Changing a nanobody against UbiT

The target is the ubiquinone biosynthesis accessory factor UbiT from Corallincola.

Target sequence: MLPLKLRDWIVSHGPGLVRRPLSVTPFAVYRPLLAKVLDQLLAEPLAEGELDFLEGRWLKIDISDLGMEFCLSVSNEQLKLSSNIPDSDVIFSAQLNDLVLISARREDPDTLFFQRKLKIEGDTELGLEVKNLLAQLDMELLPGWLQKSSETAADWVESANRRQLIESDPA

Starting nanobody, numbered sequentially along the chain: EVQLVESGGGQVETGGSLRLSCQASGSTSSILMVAWFRQRPGKEREFVATILSKYGPTTYGSSVKGRFTISRDNAKSTVYLQMNSLKPEDTAVYYCYALTKYGESWGQGTQVTVSS

Folding the sequences together gives this model.
Amino acid sequence: MLPLKLRDWIVSHGPGLVRRPLSVTPFAVYRPLLAKVLDQLLAEPLAEGELDFLEGRWLKIDISDLGMEFCLSVSNEQLKLSSNIPDSDVIFSAQLNDLVLISARREDPDTLFFQRKLKIEGDTELGLEVKNLLAQLDMELLPGWLQKSSETAADWVESANRRQLIESDPA
Amino acid sequence: EVQLVESGGGQVETGGSLRLSCQASGSTSSILMVAWFRQRPGKEREFVATILSKYGPTTYGSSVKGRFTISRDNAKSTVYLQMNSLKPEDTAVYYCYALTKYGESWGQGTQVTVSS
């Protein structure tokens, strides 16, 4: 329904616009939603021991264009979520549109990792296990509203990328 | 520090199978992950499969999942890519890649041609 130029603008500039209001929103405000999504997505892997590599270790997730960070760990077979762990063992960084493509199954985490769009800093071995976990997650476990939102956003991102390639390769 | 040599490429008919080998030498204890990539004619190099050194978790590109299997033999310092149900679209130069503690290493590539 939106004009294509507006969609492309939202894809390229939307994260920057969201960054400002998000930077003044306390973690406590969005923590309950984040925790619910992570619990739904990770409950089965956690129960099957697939998150044991995080026991006693801290993973920082950095959505760099949003300026959003949170930290994740496992203790006593339970997920632990925090806004700030100063000495996280590994930092896993990505931009919002790339995470949208992963969540809608339009792109795989390995491809984005090798393209330097998913970045690992710190304990590289731990980060590679996180990458493999991300590649194996069942995105159908996401809440239905988020699945629908992700699919729409992914369609916009893919269309914008496709038009950009056509315009940059006129031959 | 790490040198990778691919072998096992060749020509095969649609529906056939090939097994590629990637033998590592040098500082092989520094390897964190081995991967296979391919470059199809006129395309950029694309991810095919990975295997981690610790415990051996694997991942696959969507176009090859269910048809290709990556595995390793630590005694021979060799990683394999078993390619089954091959299609003409699988025709490419296949490259072995290693991520080590000190950096990345690439093999020279091996040609795989799938004829119709």

Every structure and binding effect described here is computed rather than measured.

Step 1. Problem: Please excuse the basic question, but what does L52->N in the binder's CDR2 do to affinity? Solution: It reduces predicted affinity. L52 lies against target L128, E129 and N132, whereas asparagine makes only a hydrogen bond to N132, and the binder shifts. That bond probably fails to repay the lost packing. The starting design remains the baseline, the best design so far.

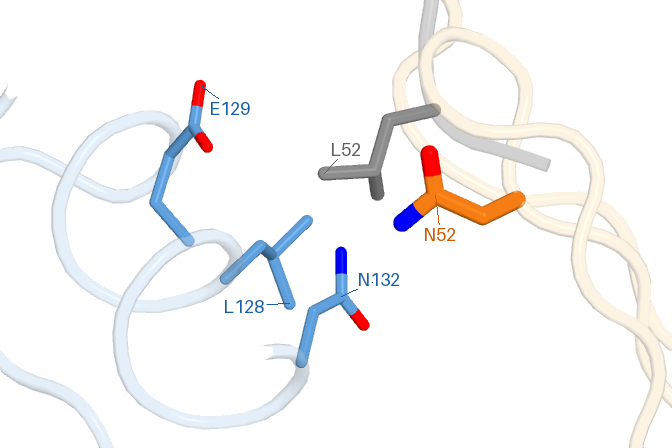
L52->N is shown with target L128, E129 and N132, the old side chain gray, the new one orange and target residues blue. Each close-up shows one of several predicted models, with close polar atoms joined by dashes; a bond that most other predictions lack is treated as absent in the text.

Step 2. Problem: Is Y97->M in CDR3 an upgrade over the baseline for binding? Solution: No, it is a predicted downgrade and is dropped. Both side chains rest against target F114, and binder A35 now reaches F114 too. The contacts do not explain the loss, though an aromatic ring may suit F114 better in these surroundings.

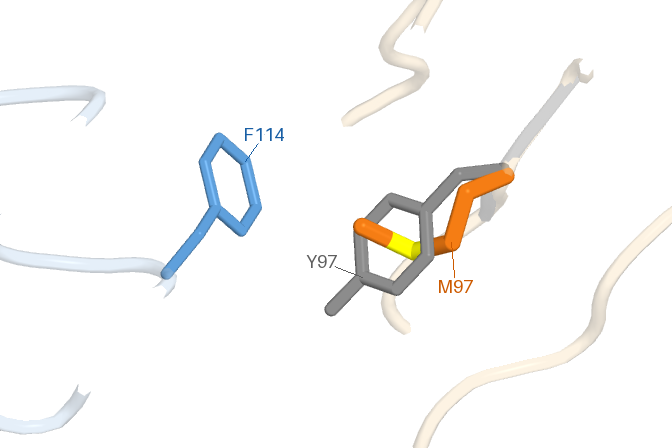
Y97->M is shown with target F114.

Step 3. Problem: True or false: the variant with L32->F in CDR1 and T50->S in CDR2 binds less tightly than the baseline. Solution: False; predicted binding is roughly equal. F32 keeps leucine's contact with target T124 and adds E125. The smaller S50 gives up threonine's contact with target F114 and only grazes D110 and K131. A gain and a loss may cancel, and neither change is kept.

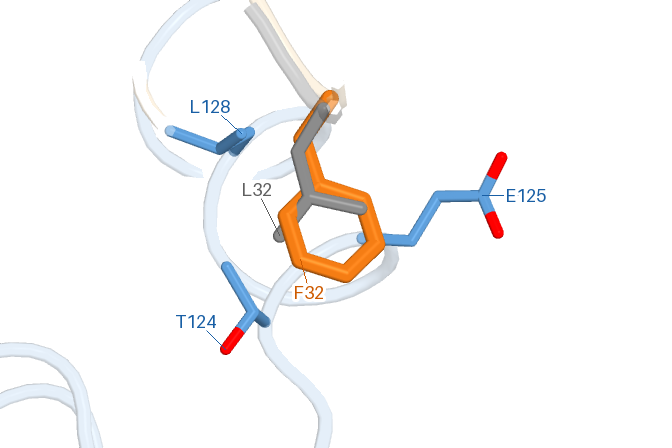
L32->F is shown with target T124, E125 and L128.

Step 4. Problem: I'd be much obliged if you could tell me whether T50->K with T59->Y, both in CDR2, improves affinity. Solution: No, predicted affinity drops sharply, and the baseline stays. T50 touches target F114, while binder T59 hydrogen-bonds to target D110 and leans on N132. The variant cannot be placed reliably. Two larger side chains may crowd this area, but their effects cannot be separated.

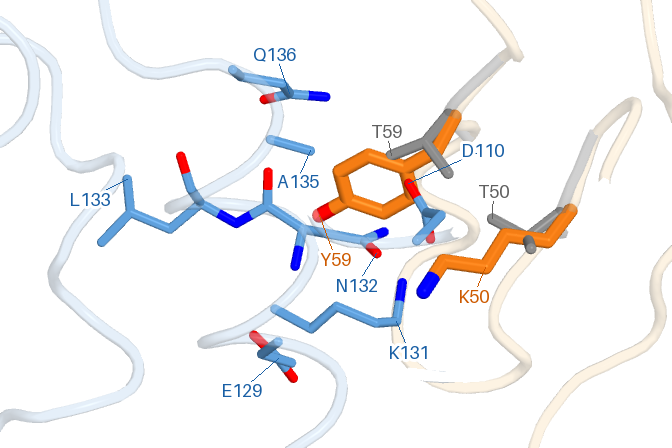
T50->K and T59->Y are overlaid on the earlier pose, near target residues including D110, K131 and N132.

Step 5. Problem: Forgive the basic question, but what does L99->K in CDR3 do to affinity? Solution: It greatly reduces predicted affinity and is discarded. L99 makes a hydrophobic contact with target L128, and with lysine no dependable binding arrangement emerges. The likely cost is putting a charge against a nonpolar patch.

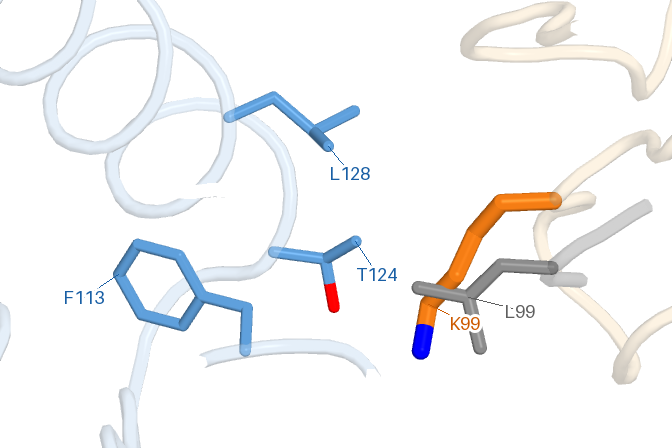
L99->K is shown with target F113, T124 and L128.

Step 6. Problem: Is L52->R with P57->F, both in CDR2, an upgrade over the baseline? Solution: No, it is a large predicted downgrade, and neither is kept. L52 sits against target L128, E129 and N132, while binder P57 just brushes N132. The variant's placement is uncertain. Added bulk or the loss of proline's rigidity could disturb the loop.

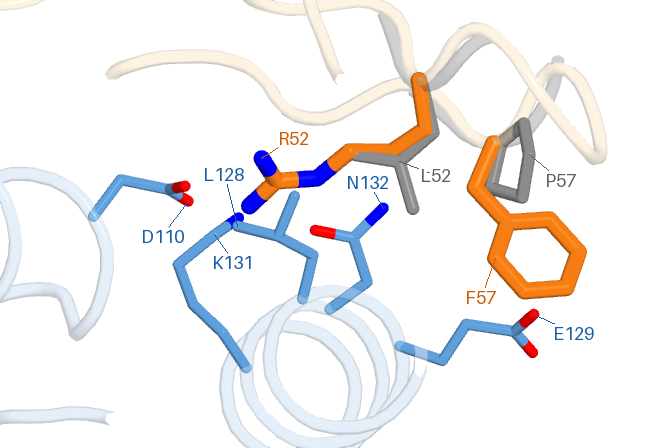
L52->R and P57->F are overlaid on the earlier pose, with target D110, L128, E129, K131 and N132.

Step 7. Problem: True or false: the variant with T28->V in CDR1, Y55->K in CDR2 and L99->K in CDR3 binds less tightly than the baseline. Solution: True, it is predicted to bind far less tightly, and the baseline stands. Binder T28 and Y55 have no steady contacts, whereas L99 meets target L128. The variant has no trustworthy pose. Since L99->K alone does comparable harm in step 5, it could suffice to explain this.

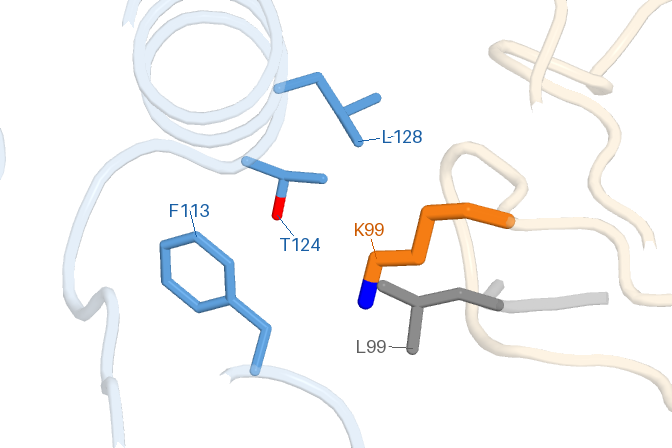
L99->K is shown in this variant with target F113, T124 and L128.

Step 8. Problem: Could you kindly tell me whether M33->E in CDR1 improves affinity? Solution: No, computed affinity drops steeply, so methionine stays. M33 spans target F114 and L128, and the glutamate variant finds no convincing fit. Burying a carboxylate between those hydrophobic side chains would probably be costly, because it must shed its water.

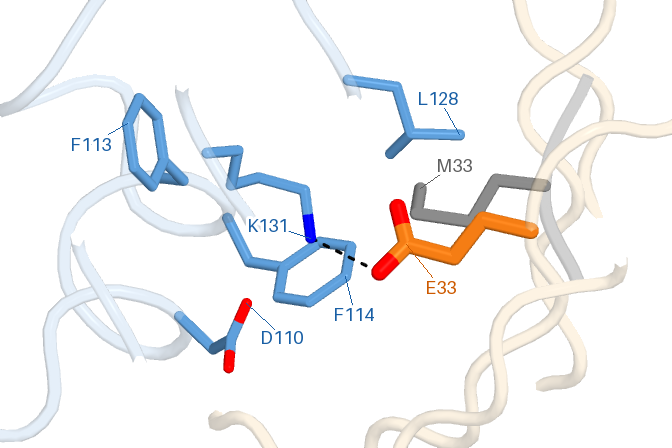
M33->E is shown with target D110, F113, F114, L128 and K131.

Step 9. Problem: Please excuse the basic question, but what do T28->I in CDR1 and L52->N and P57->T in CDR2 do to affinity? Solution: They raise predicted affinity, and all three enter the baseline. The binder shifts, and N52 trades leucine's packing against target L128, E129 and N132 for hydrogen bonds to D110 and N132. Binder M33 gains target F113 and K131, and binder L32 moves from target T124 to L128, while binder F47 and T59 lose target D110. Position 28 has no steady contact before or after, and T57 loses proline's faint touch on target N132. Because L52->N alone hurts in step 1, one or both companions may act indirectly, perhaps letting its amide reach both partners.

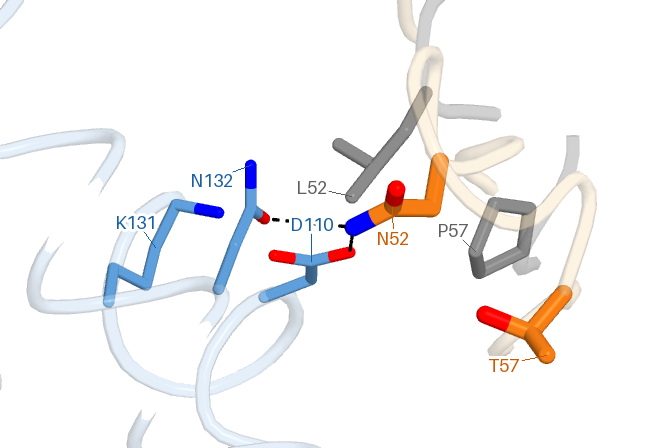
L52->N and P57->T are shown with target D110, K131 and N132, the old binder overlaid on the new pose.

Step 10. Problem: Is T50->I in CDR2 an upgrade over the baseline for binding? Solution: No, it is a severe predicted downgrade, and threonine stays. T50 touches target F114, but the isoleucine variant cannot be positioned with confidence. Although a more hydrophobic group might seem to suit phenylalanine, the site may need a small side chain, a hydroxyl, or both.

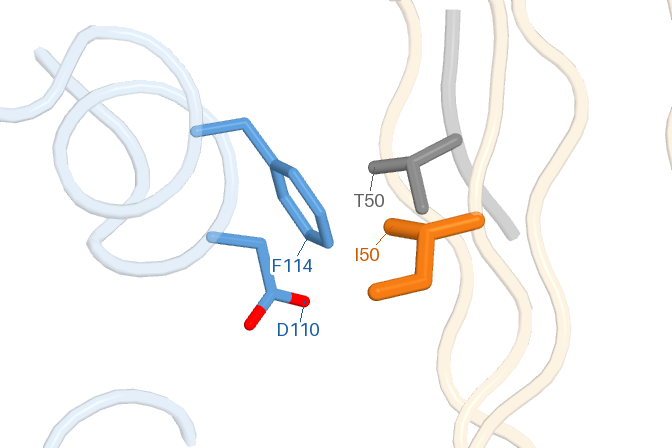
T50->I is shown with target D110 and F114.

Step 11. Problem: True or false: the CDR3 variant L99->Q binds less tightly than the baseline. Solution: True, it is modelled to bind much less tightly and is set aside. L99 now rests on target F113, whereas glutamine meets T124 and the pose moves. Binder M33 loses target F113, binder N52 loses its hydrogen bond to target D110, and binder Y55 loses target Q136. As with lysine, a strongly polar group seems ill suited here.

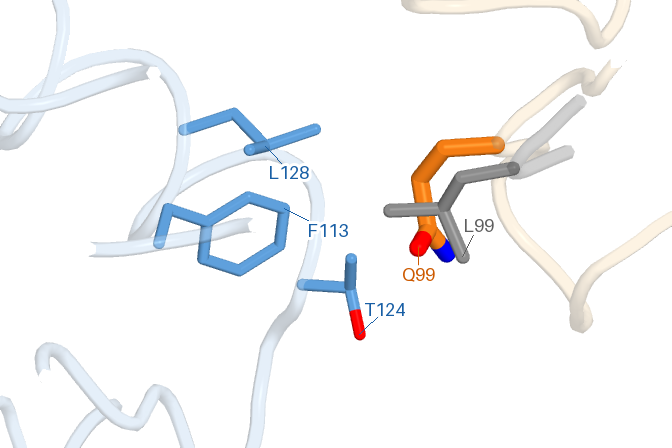
L99->Q is shown with target F113, T124 and L128.

Step 12. Problem: I'd be much obliged if you could tell me whether Y97->R in CDR3 improves affinity. Solution: No, predicted affinity drops heavily, and the baseline holds. Arginine keeps tyrosine's contact with target F114, but binder M33 loses target F113 and K131, and binder N52 loses its hydrogen bond to target D110. New contacts from binder T50 to target D110 and binder Y55 to target E129 apparently do not compensate. A charge beside F114 may unsettle the surrounding packing.

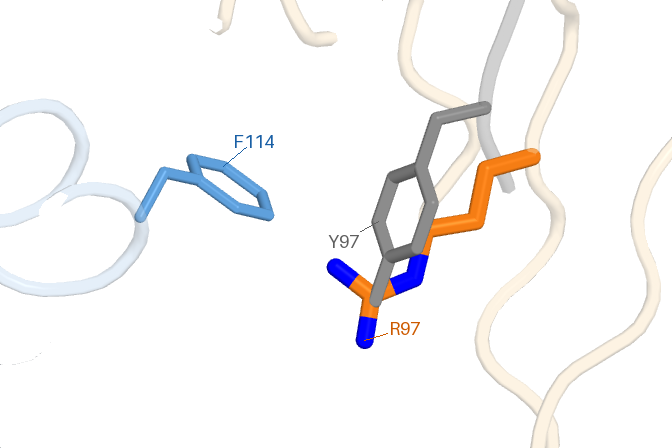
Y97->R is shown with target F114.

Step 13. Problem: Pardon the simple question, but what do L32->A and M33->K in CDR1, with K101->R in CDR3, do to affinity? Solution: They greatly reduce predicted affinity, and none is kept. In the baseline, L32 touches target E125 and L128, M33 touches target F113, F114, L128 and K131, and K101 forms a salt bridge with target E125. The variant has no reliable pose. A charge at position 33 is a plausible cause, given step 8, but no change is isolated.

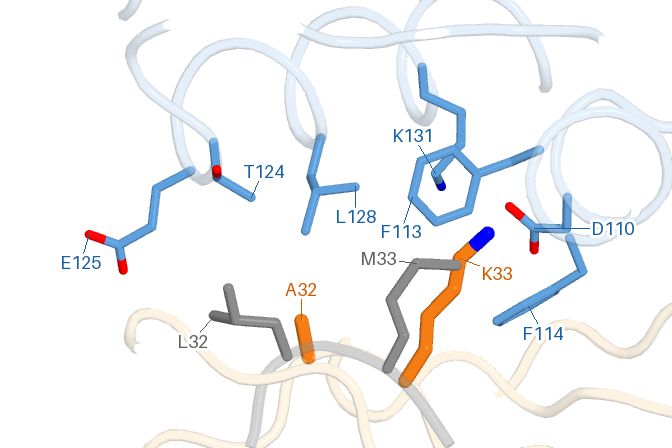
M33->K and L32->A are overlaid on the earlier pose, near target residues including F113, F114, E125 and L128.

Step 14. Problem: Is T50->M in CDR2 an upgrade over the baseline? Solution: No, it is a major predicted downgrade and is dropped. Where threonine sits against target F114, methionine leaves the complex without a well-defined arrangement. Lysine, isoleucine and methionine all appear in poor variants, while serine appears in a neutral one, which suggests limited room.

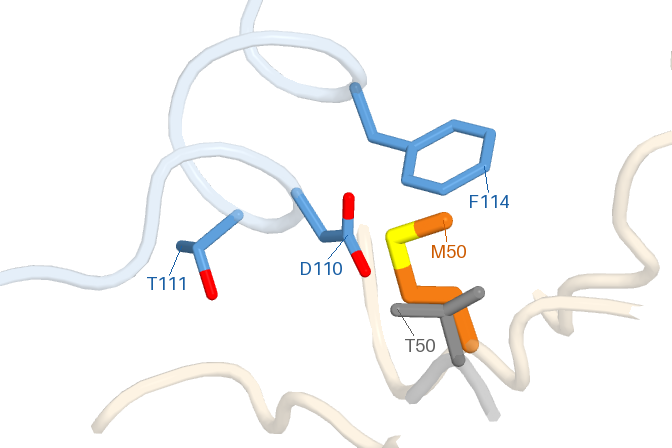
T50->M is overlaid on the earlier pose, with target D110, T111 and F114.

Step 15. Problem: True or false: the CDR2 variant Y55->R binds less tightly than the baseline. Solution: False; it is predicted to bind more tightly and becomes the baseline. Y55 lies against target N132 and Q136. Arginine lies against N132 and A135 and forms salt bridges with target D108 and D110, so matching this acidic pair probably drives the gain. Binder F47, N52 and L99 add packing against target Q115, D110 and L128 respectively, though binder K101 loses its salt bridge to target E125.

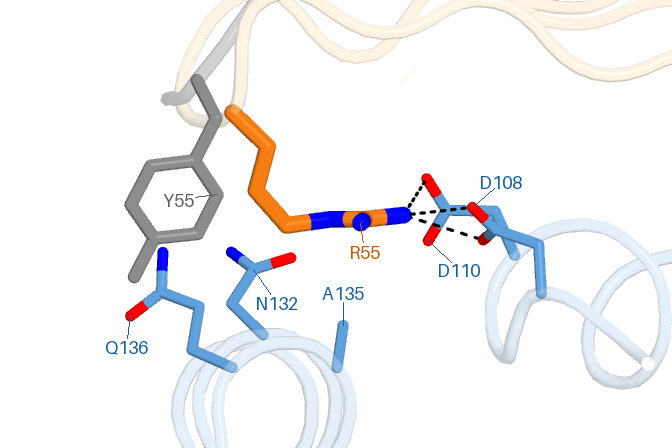
Y55->R is shown with target D108, D110, N132, A135 and Q136.

Step 16. Problem: Would you be so kind as to say whether Y97->M with L99->W, both in CDR3, improves affinity? Solution: Yes, predicted affinity improves, and both join the baseline. M97 keeps tyrosine's contact with target F114. W99 retains leucine's contacts with target F113, T124 and L128 and adds I120 and K131, while binder M33 lets go of F113 and K131. Binder K101 gains a backbone hydrogen bond to target T124 and a salt bridge with E125, and binder E104 pairs with target R116. The broad indole ring plausibly fills this patch better. Y97->M alone hurts on an earlier baseline, but L99->W is never tried alone, so the credit belongs to the pair.

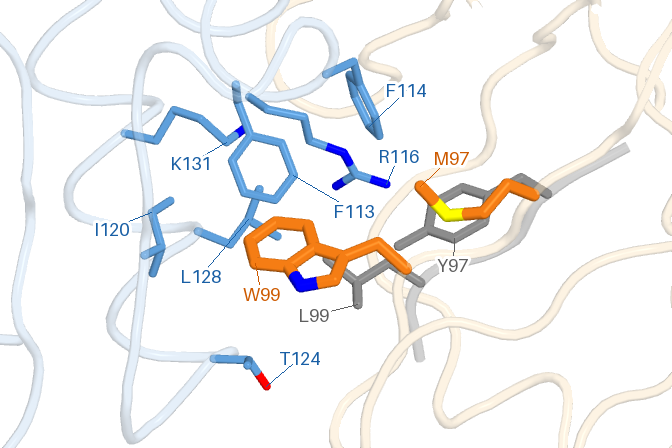
L99->W and Y97->M are shown with target F113, F114, R116, I120, T124, L128 and K131.

Step 17. Problem: Please excuse the basic question, but what do L32->I in CDR1, T57->Q in CDR2 and T100->V in CDR3 do to affinity? Solution: They sharply reduce predicted affinity and are discarded. L32 rests against target T124, E125 and L128, while binder T57 and T100 only skim target D110 and T124 respectively. No credible pose emerges for the variant, so the contacts cannot say which change is responsible.

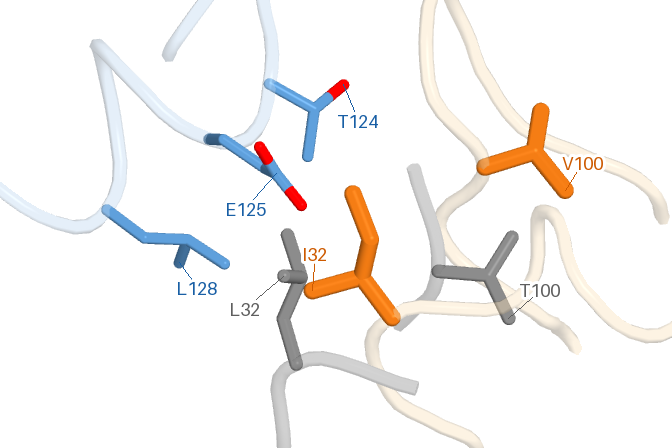
L32->I and T100->V are shown with target T124, E125 and L128.

The best design overall comes from step 16 and carries T28->I, L52->N, Y55->R, P57->T, Y97->M and L99->W. It is predicted to bind far better than the start, with a confidently modelled interface.

Final sequence: EVQLVESGGGQVETGGSLRLSCQASGSISSILMVAWFRQRPGKEREFVATINSKRGTTTYGSSVKGRFTISRDNAKSTVYLQMNSLKPEDTAVYYCMAWTKYGESWGQGTQVTVSS

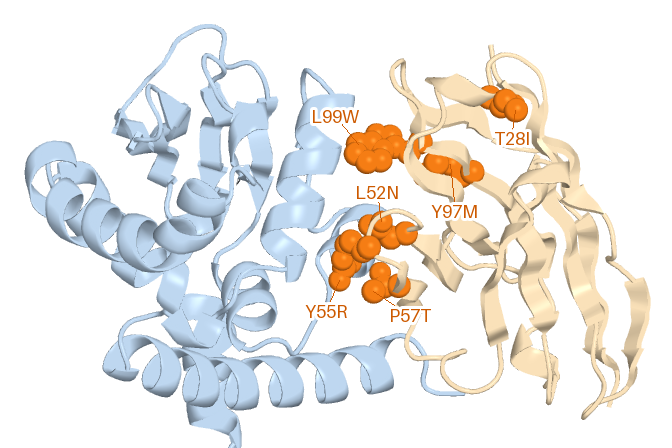
The final complex is shown with the target pale blue, the binder pale orange and side chains that differ from the start as orange spheres.

The predictions favor a binder that covers the target's helical surface around F113, F114 and L128 with nonpolar groups. Binder M33, A35, F37, F47, T50 and M97 surround target F114, while binder L32 and W99 cover target T124 and L128. Position 99 does best with a large hydrophobic side chain, here tryptophan alongside M97. Position 33 appears to need a nonpolar residue, and position 50 a small one such as threonine.

Around that core, the predictions favor matched polar partners. Binder R55 meets target D108 and D110, and binder K54, K101 and E104 pair with target E129, E125 and R116 respectively. Binder N52 hydrogen-bonds to target D110 and N132, but is favored only in the company of I28 and T57. The predictions argue against charge at binder positions 33, 97 and 99, glutamine at 99, and extra bulk at 50.